# Reshaping a minibinder against ribosomal protein bS6

The surface this binder covers is a stretch of β-sheet and its neighboring loops on the small ribosomal subunit protein bS6 of Aneurinibacillus aneurinilyticus. Methionine, leucine and tyrosine side chains lie there among charged groups. The 63-residue helical minibinder meets this surface with helix 1, helix 2 and the loop that follows.

Target sequence: MKCEFRIATCETGSLLVPYIIWGRLDQKEVNSMRKYEVMYILRPDLQEEATKANVERFSNVITEDGGEMEKVTEMGKKRLAYEIDDHREGFYVLMNFQSEPQAVNEMERLMKISDDVIRYLVVREDEK

Starting binder: DLYALMRREFREAAREARSEESLRIRLRMVMLEVVGNSKDAALPRAGREYRREGRRLWLRSQQ

Here is the predicted structure of the unmutated complex.
């Protein structure tokens, strides 16, 4: 009895084993469109212009890579549960979009090096 | 203590939420504040457990 979930994405055989992804290892690709929800916190001391510029910059990363921005919600300043980097507040932004994972990875990279982003969290909605 | 803070925040979110969607958003905000871009892999697991507890409490309060 062999494990044959290779290609045949539906070669289910006896079991649609969730590991078909590995059977196609090469196709491990992160190149398919997925739905994402990203929430991030910007410094509260940014001017409105700078806040909008950050939101636009991150949105452009998604759309320039061929993604589709479904919704951008600026939730406004809110108090943090605890002080992070000497801030007790932050400006929350929620973005819902579809893209290939590589666009999200690039957006994460930019957020990591940005001085304006305090925290970010990426969630893939397909997984629940 | 970060764990205690996190658990308390999830429970308060469950107490205050008026809809399933607002609960989802509030729970995600707590996850973001405590666990976002954290390097500690144990925090995400604890956060998921507390999120599930908070959601269960909210569902019970709706009955």
């Amino acid at each position: 009895m062999k494990c044959e979930f290779r290609i045949a994405t539906c070669e289910t055989g006896s079991l649609l084993v969730p590991y078909i992804i590995w059977g196609r290892l090469d196709q491990k690709e992160v190149n398919s469109m997925r739905k994402y929800e990203v929430m991030y916190i910007l410094r509260p001391d940014l001017q409105e212009e700078a806040t909008k510029a950050n939101v636009e910059r991150f949105s452009n990363v998604i759309t320039e890579d061929g993604g589709e921005m479904e919704k951008v919600t600026e939730m406004g300043k809110k108090r943090l549960a605890y002080e992070i980097d000497d801030h007790r507040e932050g400006f929350y932004v929620l973005m819902n979009f579809q893209s290939e994972p590589q666009a999200v990875n690039e957006m994460e990279r930019l957020m990591k090096i940005s001085d304006d982003v305090i925290r970010y969290l990426v969630v893939r909605e397909d997984e629940k | 203590d970060l764990y205690a803070l996190m658990r308390r925040e999830f429970r308060e979110a469950a107490r205050e939420a008026r809809s399933e969607e607002s609960l989802r958003i509030r729970l995600r905000m707590v996850m973001l504040e405590v666990v976002g871009n954290s390097k500690d892999a144990a925090l995400p697991r604890a956060g998921r457990e507390y999120r599930r507890e908070g959601r269960r409490l909210w569902l019970r309060s709706q009955q």

Every structure and binding effect described here is predicted by computation, not measured. Each candidate carries one swap in the binder and is compared with the working design, the best so far. Contact partners belong to the target unless stated otherwise.

## 1. Ala4 to Glu

Ala4, in helix 1, has no lasting contact with the target. Swapping it for Glu leaves predicted affinity essentially unchanged. The glutamate finds no partner either, and the starting binder remains the working design.

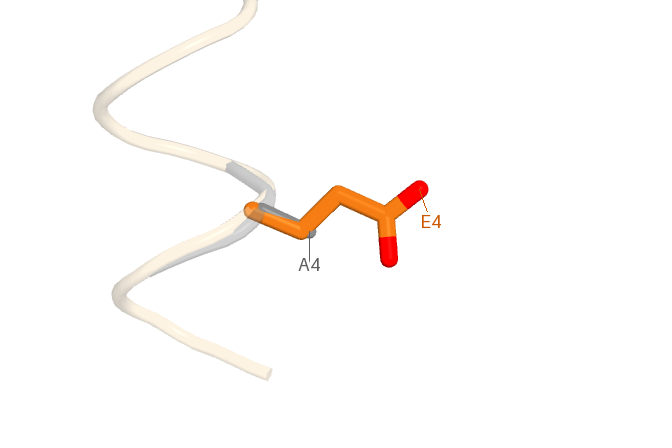
Ala4 to Glu, with no target residue near enough to draw; close-ups show the old side chain in gray, the new in orange and target residues in blue. Each close-up shows one of several predicted models, with close polar atoms joined by dashes; only those that persist from model to model count as bonds in the text.

## 2. Leu5 to Ala

Leu5 rests against the target's loop residues Ala81 and Tyr82. The Ala candidate ranks lower and yields no reliable bound structure. A methyl group is probably too short to brace helix 1 against this loop.

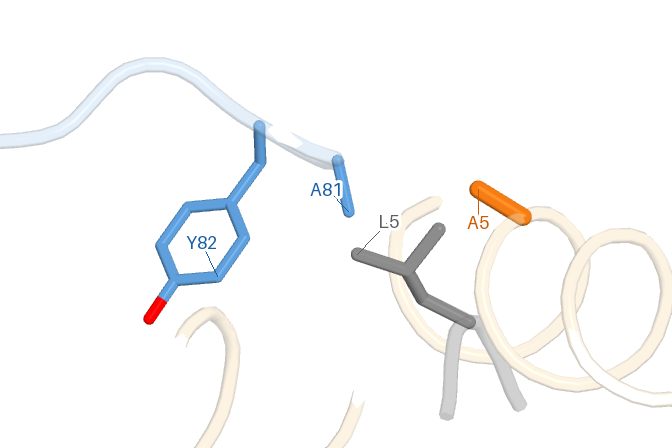
Leu5 to Ala, overlaid on the earlier design's pose, with target Ala81 and Tyr82.

## 3. Pro44 to Lys

Pro44 sits in helix 3 and makes no stable target contact. Lys here is predicted to improve binding, and the candidate becomes the working design. The lysine also stays clear of the target, so contacts do not explain the gain. Removing a proline may favor the helix.

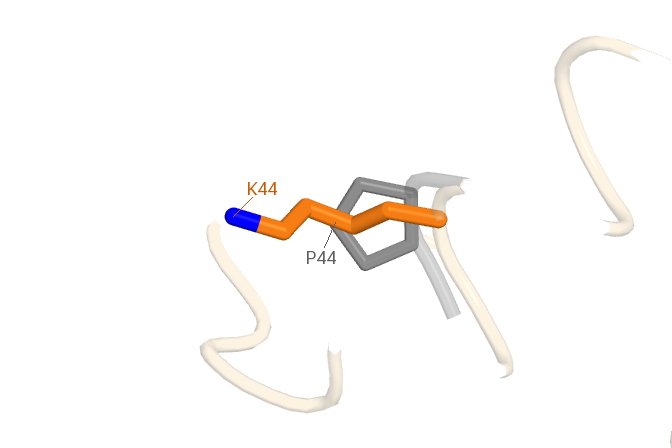
Pro44 to Lys, with no target residue close enough to show.

## 4. Leu5 to Glu

In the working design, Leu5 lies against the target's Tyr82. With Glu in its place, predicted affinity falls. The glutamate only grazes the ring, and binder Arg28 loses a salt bridge to Glu125. Taken with the alanine result, this suggests a need for a sizable nonpolar side chain.

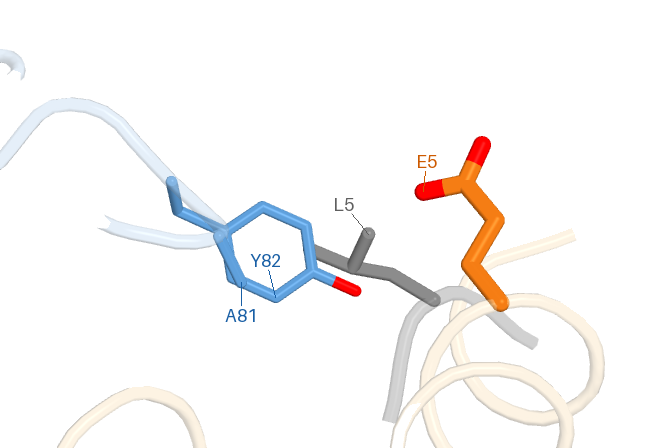
Leu5 to Glu beside target Ala81 and Tyr82.

## 5. Glu33 to Leu

Glu33, in helix 2, touches Leu80 and Tyr92 and hydrogen-bonds to Tyr92 and the backbone of Ala81. Its own backbone bonds to Tyr82 and Arg119. The Leu candidate underperforms in silico.

Leucine keeps the bonds made by its backbone and contacts Leu80, Ala81, Tyr82 and Ile84, but its side chain cannot hydrogen-bond. Nonpolar contact seems a poor substitute here. The Arg28 bridge to target Glu125 also disappears.

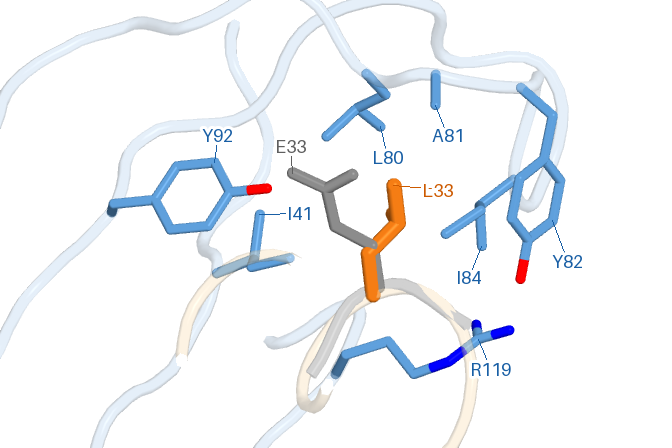
Glu33 to Leu among target Leu80, Ala81, Tyr82, Ile84, Tyr92 and Arg119.

## 6. Glu33 to Trp

Trp now replaces the same glutamate, with its hydrogen bonds to the target's Ala81 and Tyr92. Predicted affinity falls sharply. The indole reaches Ile41, Leu80, Ile84, His87, Arg88 and Glu89, but of the hydrogen bonds only the one to Arg119 survives. Binder Arg28 also loses contacts with Glu37 and Glu125. The ring is probably too bulky to preserve the polar network.

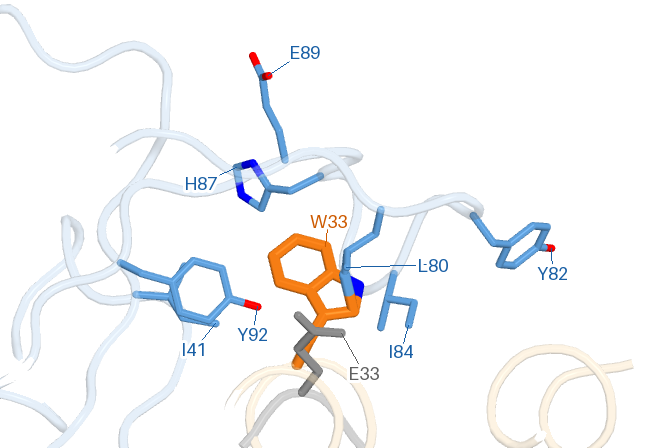
Glu33 to Trp with target Ile41, Leu80, Ile84, His87, Glu89 and Tyr92.

## 7. Glu9 to Ile

Glu9, in helix 1, leans on the target's Ala81. Ile at this position is predicted to impair binding. It scarcely reaches Ala81, binder Leu5 leaves Tyr82, and binder Arg28 loses its packing against Glu37. Binder Lys39 also comes near the like-charged Lys112. Branching close to the backbone may suit this helical position poorly.

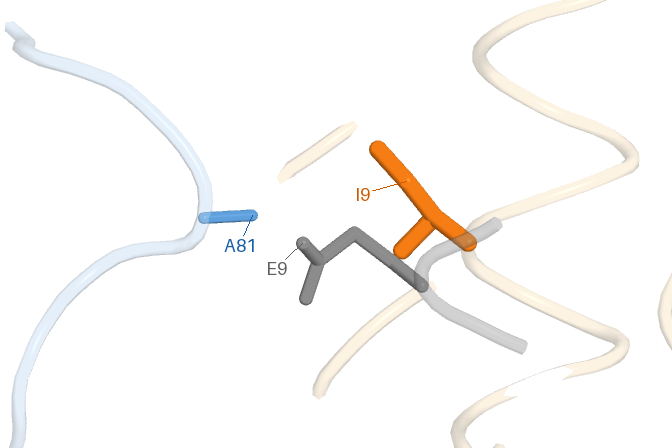
Glu9 to Ile next to target Ala81.

## 8. Glu9 to Leu

Leu, an isomer of Ile, is next to replace Glu9 against the target's Ala81. The candidate ranks about level, and Glu9 stays. Leucine maintains the Ala81 contact, although binder Leu5 again leaves Tyr82. Shape and reach appear to matter more here than charge.

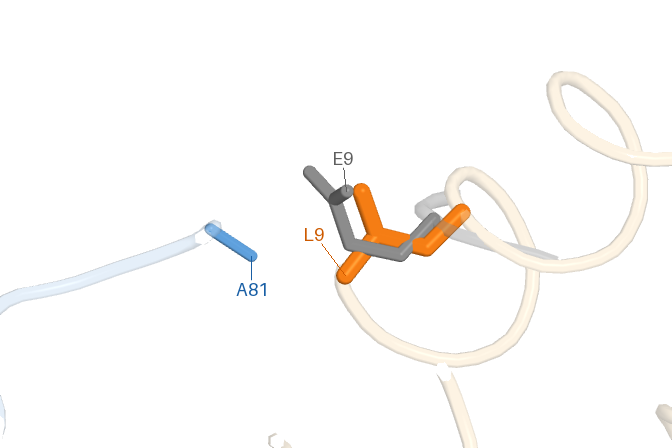
Glu9 to Leu next to target Ala81.

## 9. Arg24 to His

Arg24, in helix 2, forms a salt bridge with Glu37 on the target's sheet. Swapping it for His lowers predicted affinity. Histidine offers Glu37 only a hydrogen bond, and binder Arg28 loses its bridge to Glu125. This acidic patch likely prefers a long, positively charged partner.

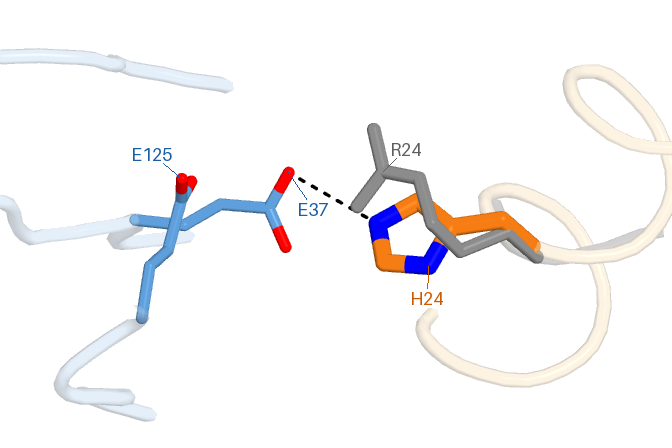
Arg24 to His facing target Glu37 and Glu125.

## 10. Leu32 to Tyr

Leu32 sits at the center of the interface, against the target's Met39, Tyr40, Ile41, Tyr92, Arg119, Tyr120 and Leu121. The Tyr candidate ranks far lower. No dependable bound structure emerges, plausibly because such an enclosed site has no room for a ring and its hydroxyl.

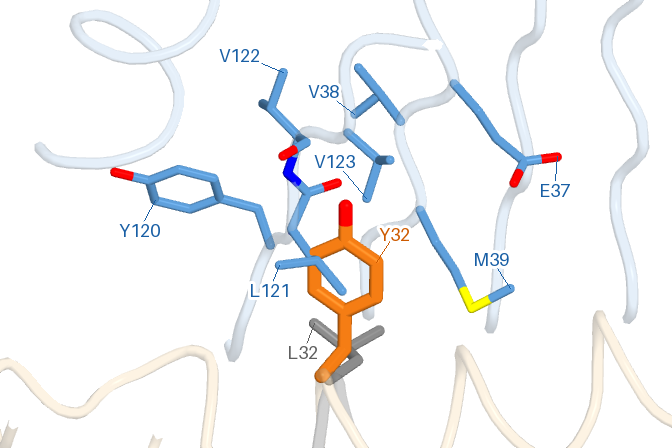
Leu32 to Tyr, overlaid on the earlier design's pose, with target residues including Met39, Tyr120, Leu121 and Val123.

## 11. Met29 to Glu

Met29, in helix 2, lies across the target's Met39, Met75, Lys78 and Tyr92. The Glu candidate outperforms the working design in silico and takes its place. Glutamate keeps those neighbors and adds a salt bridge to Lys78. The new charge pair probably accounts for the gain, which comes even though binder Arg28 loses contacts with Glu37 and Glu125.

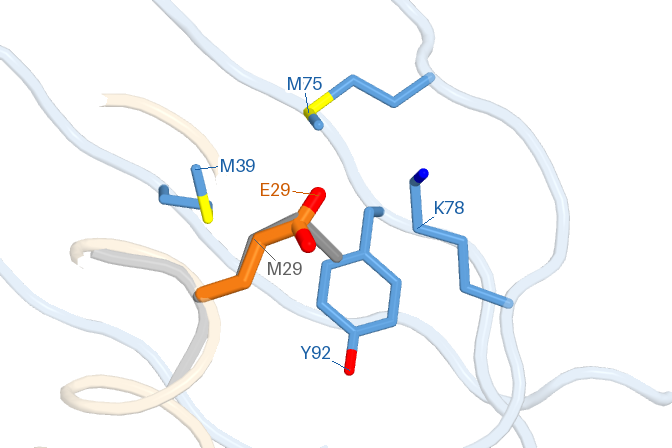
Met29 to Glu among target Met39, Met75, Lys78 and Tyr92.

## 12. Val34 to Phe

Val34, near the end of helix 2, only brushes the target's Tyr82 and Arg119. With Phe, predicted affinity rises steeply, and the swap is carried forward.

The ring settles against Ala81 and Tyr82, apparently filling space that valine leaves open. Binder Met31 gains contact with Leu121, while binder Glu33 gives up its Leu80 contact and its hydrogen bond to Ala81.

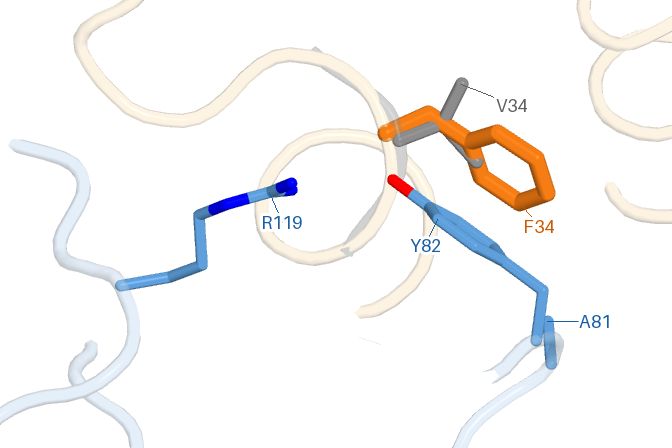
Val34 to Phe beside target Ala81, Tyr82 and Arg119.

## 13. Phe34 to Asp

Asp replaces the phenylalanine that now rests on the target's Ala81 and Tyr82. The swap is predicted to impair binding severely. Aspartate hardly reaches Tyr82 or Arg119, and binder Leu2, Leu5 and Glu9 all lose their contacts with the target loop. A short, charged side chain here seems to leave helix 1 unsupported as well.

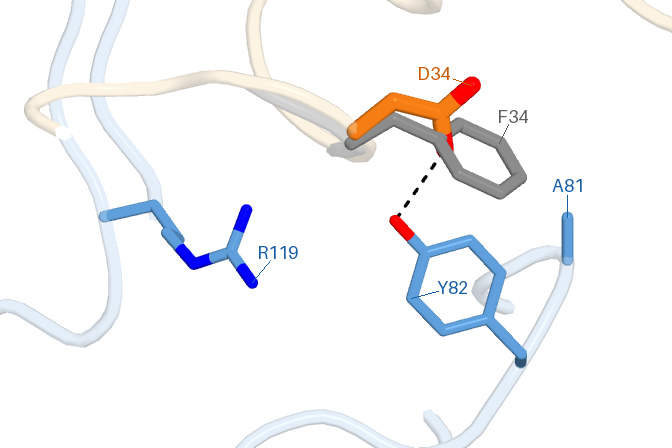
Phe34 to Asp beside target Ala81, Tyr82 and Arg119.

## 14. Glu33 to Gln

Glu33 now contacts and hydrogen-bonds to the target's Tyr92, while its backbone bonds to Tyr82 and Arg119. Predicted affinity holds steady with Gln, and the working design stands.

Glutamine keeps those backbone bonds and trades Tyr92 for contacts with Leu80 and Ala81, including a hydrogen bond to the Ala81 backbone. Set beside Leu and Trp, it suggests that this position needs a slim polar side chain, charged or not.

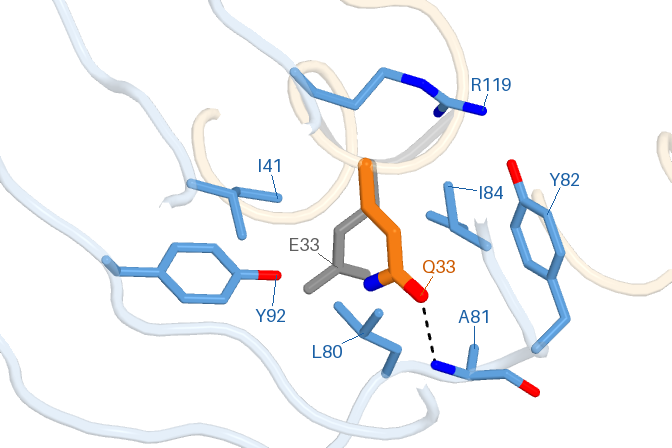
Glu33 to Gln among target Leu80, Ala81, Tyr82, Tyr92 and Arg119.

## 15. Asn37 to Phe

The binder's Asn37, in the loop after helix 2, lies against the target's Tyr120, and their backbones share a hydrogen bond. The Phe candidate underperforms badly in silico. Phenylalanine touches Arg119 instead, the backbone bond is gone, and binder Met31 leaves Leu121. The ring may disturb how the loop meets the target strand.

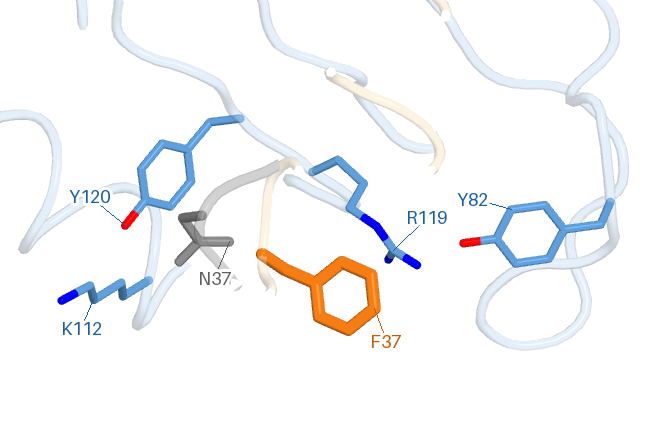
Asn37 to Phe near target Tyr82, Lys112, Arg119 and Tyr120.

## 16. Leu32 to Val

Val replaces Leu32 in the hollow around the target's Met39, Ile41 and Leu121. The ranking is much the same, so Leu32 is retained. Valine keeps all of leucine's neighbors except Tyr40, while binder Glu33 shifts from Tyr92 toward Leu80 and Ala81. The site appears to accept a smaller aliphatic group far more readily than a larger aromatic one.

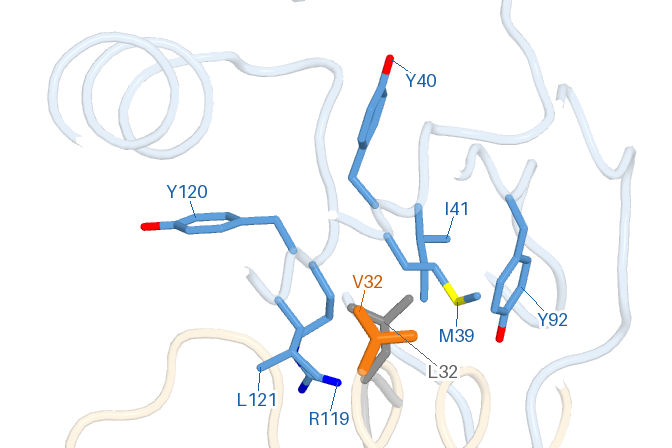
Leu32 to Val surrounded by target Met39, Tyr40, Ile41, Tyr92, Arg119, Tyr120 and Leu121.

## 17. Asn37 to Trp

Trp takes the place of the binder's Asn37, whose backbone pairs with the target's Tyr120. Predicted affinity falls a long way. Yet tryptophan keeps that bond and spreads over Lys112, Val117, Ile118, Arg119 and Tyr120, so a broken backbone bond cannot explain both aromatic swaps. Both separate binder Met31 from Leu121, hinting that bulk in this loop unsettles helix 2.

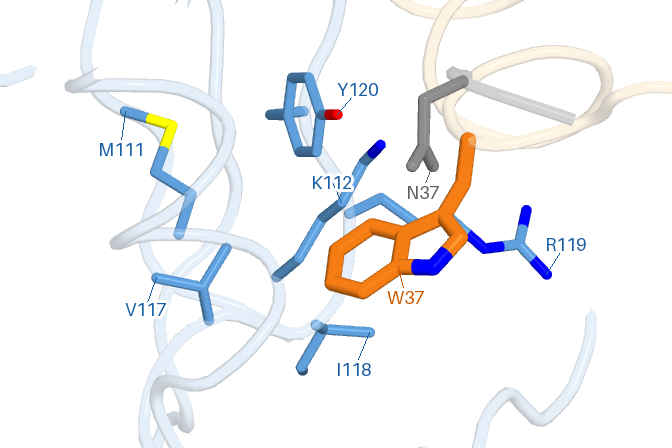
Asn37 to Trp with target Lys112, Val117, Ile118, Arg119 and Tyr120.

## 18. Leu2 to Gln

Leu2, at the start of helix 1, touches the target's Tyr82. Gln makes no appreciable difference to predicted binding, and Leu2 stays. Glutamine keeps the contact and adds a hydrogen bond to Tyr82, so this position seems to accept either chemistry.

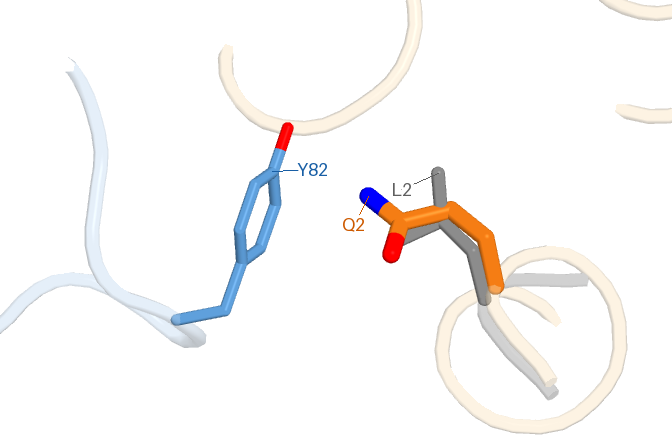
Leu2 to Gln beside target Tyr82.

## What this surface asks of a binder

The best design overall is candidate 12, which combines Pro44 to Lys, Met29 to Glu and Val34 to Phe. It ranks far above the starting binder, and its interface is predicted with confidence.

Final binder: DLYALMRREFREAAREARSEESLRIRLREVMLEFVGNSKDAALKRAGREYRREGRRLWLRSQQ

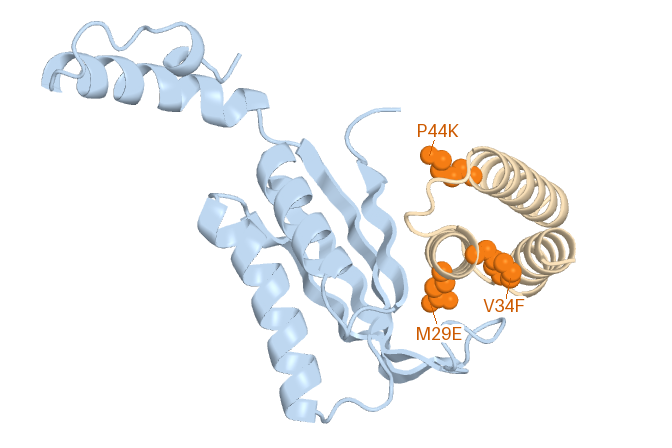
The final complex, with the target in pale blue, the binder in pale orange and side chains that differ from the start as orange spheres.

The predictions favor a compact aliphatic residue, Leu or Val, at binder position 32, over the target's Met39, Ile41 and Leu121. The target's Ala81 and Tyr82 are best met by Phe34, supported by Leu5 and by Glu or Leu at position 9.

Around this core, the predictions favor complementary polar groups. Binder Arg24 and Arg28 face the target's Glu37 and Glu125, binder Glu29 pairs with Lys78, and Glu or Gln at position 33 supplies hydrogen bonds. Asn is preferred at binder position 37, against the target's Tyr120, and Lys over Pro at position 44, away from the interface.

Swaps to avoid in the binder are aromatic rings at 32, 33 and 37, Leu at 33, Ala or Glu at 5, Asp at 34, Ile at 9 and His at 24. Added bulk improves predicted binding at position 34, where there seems to be space to fill, but touching more of the target is no guarantee of a higher rank.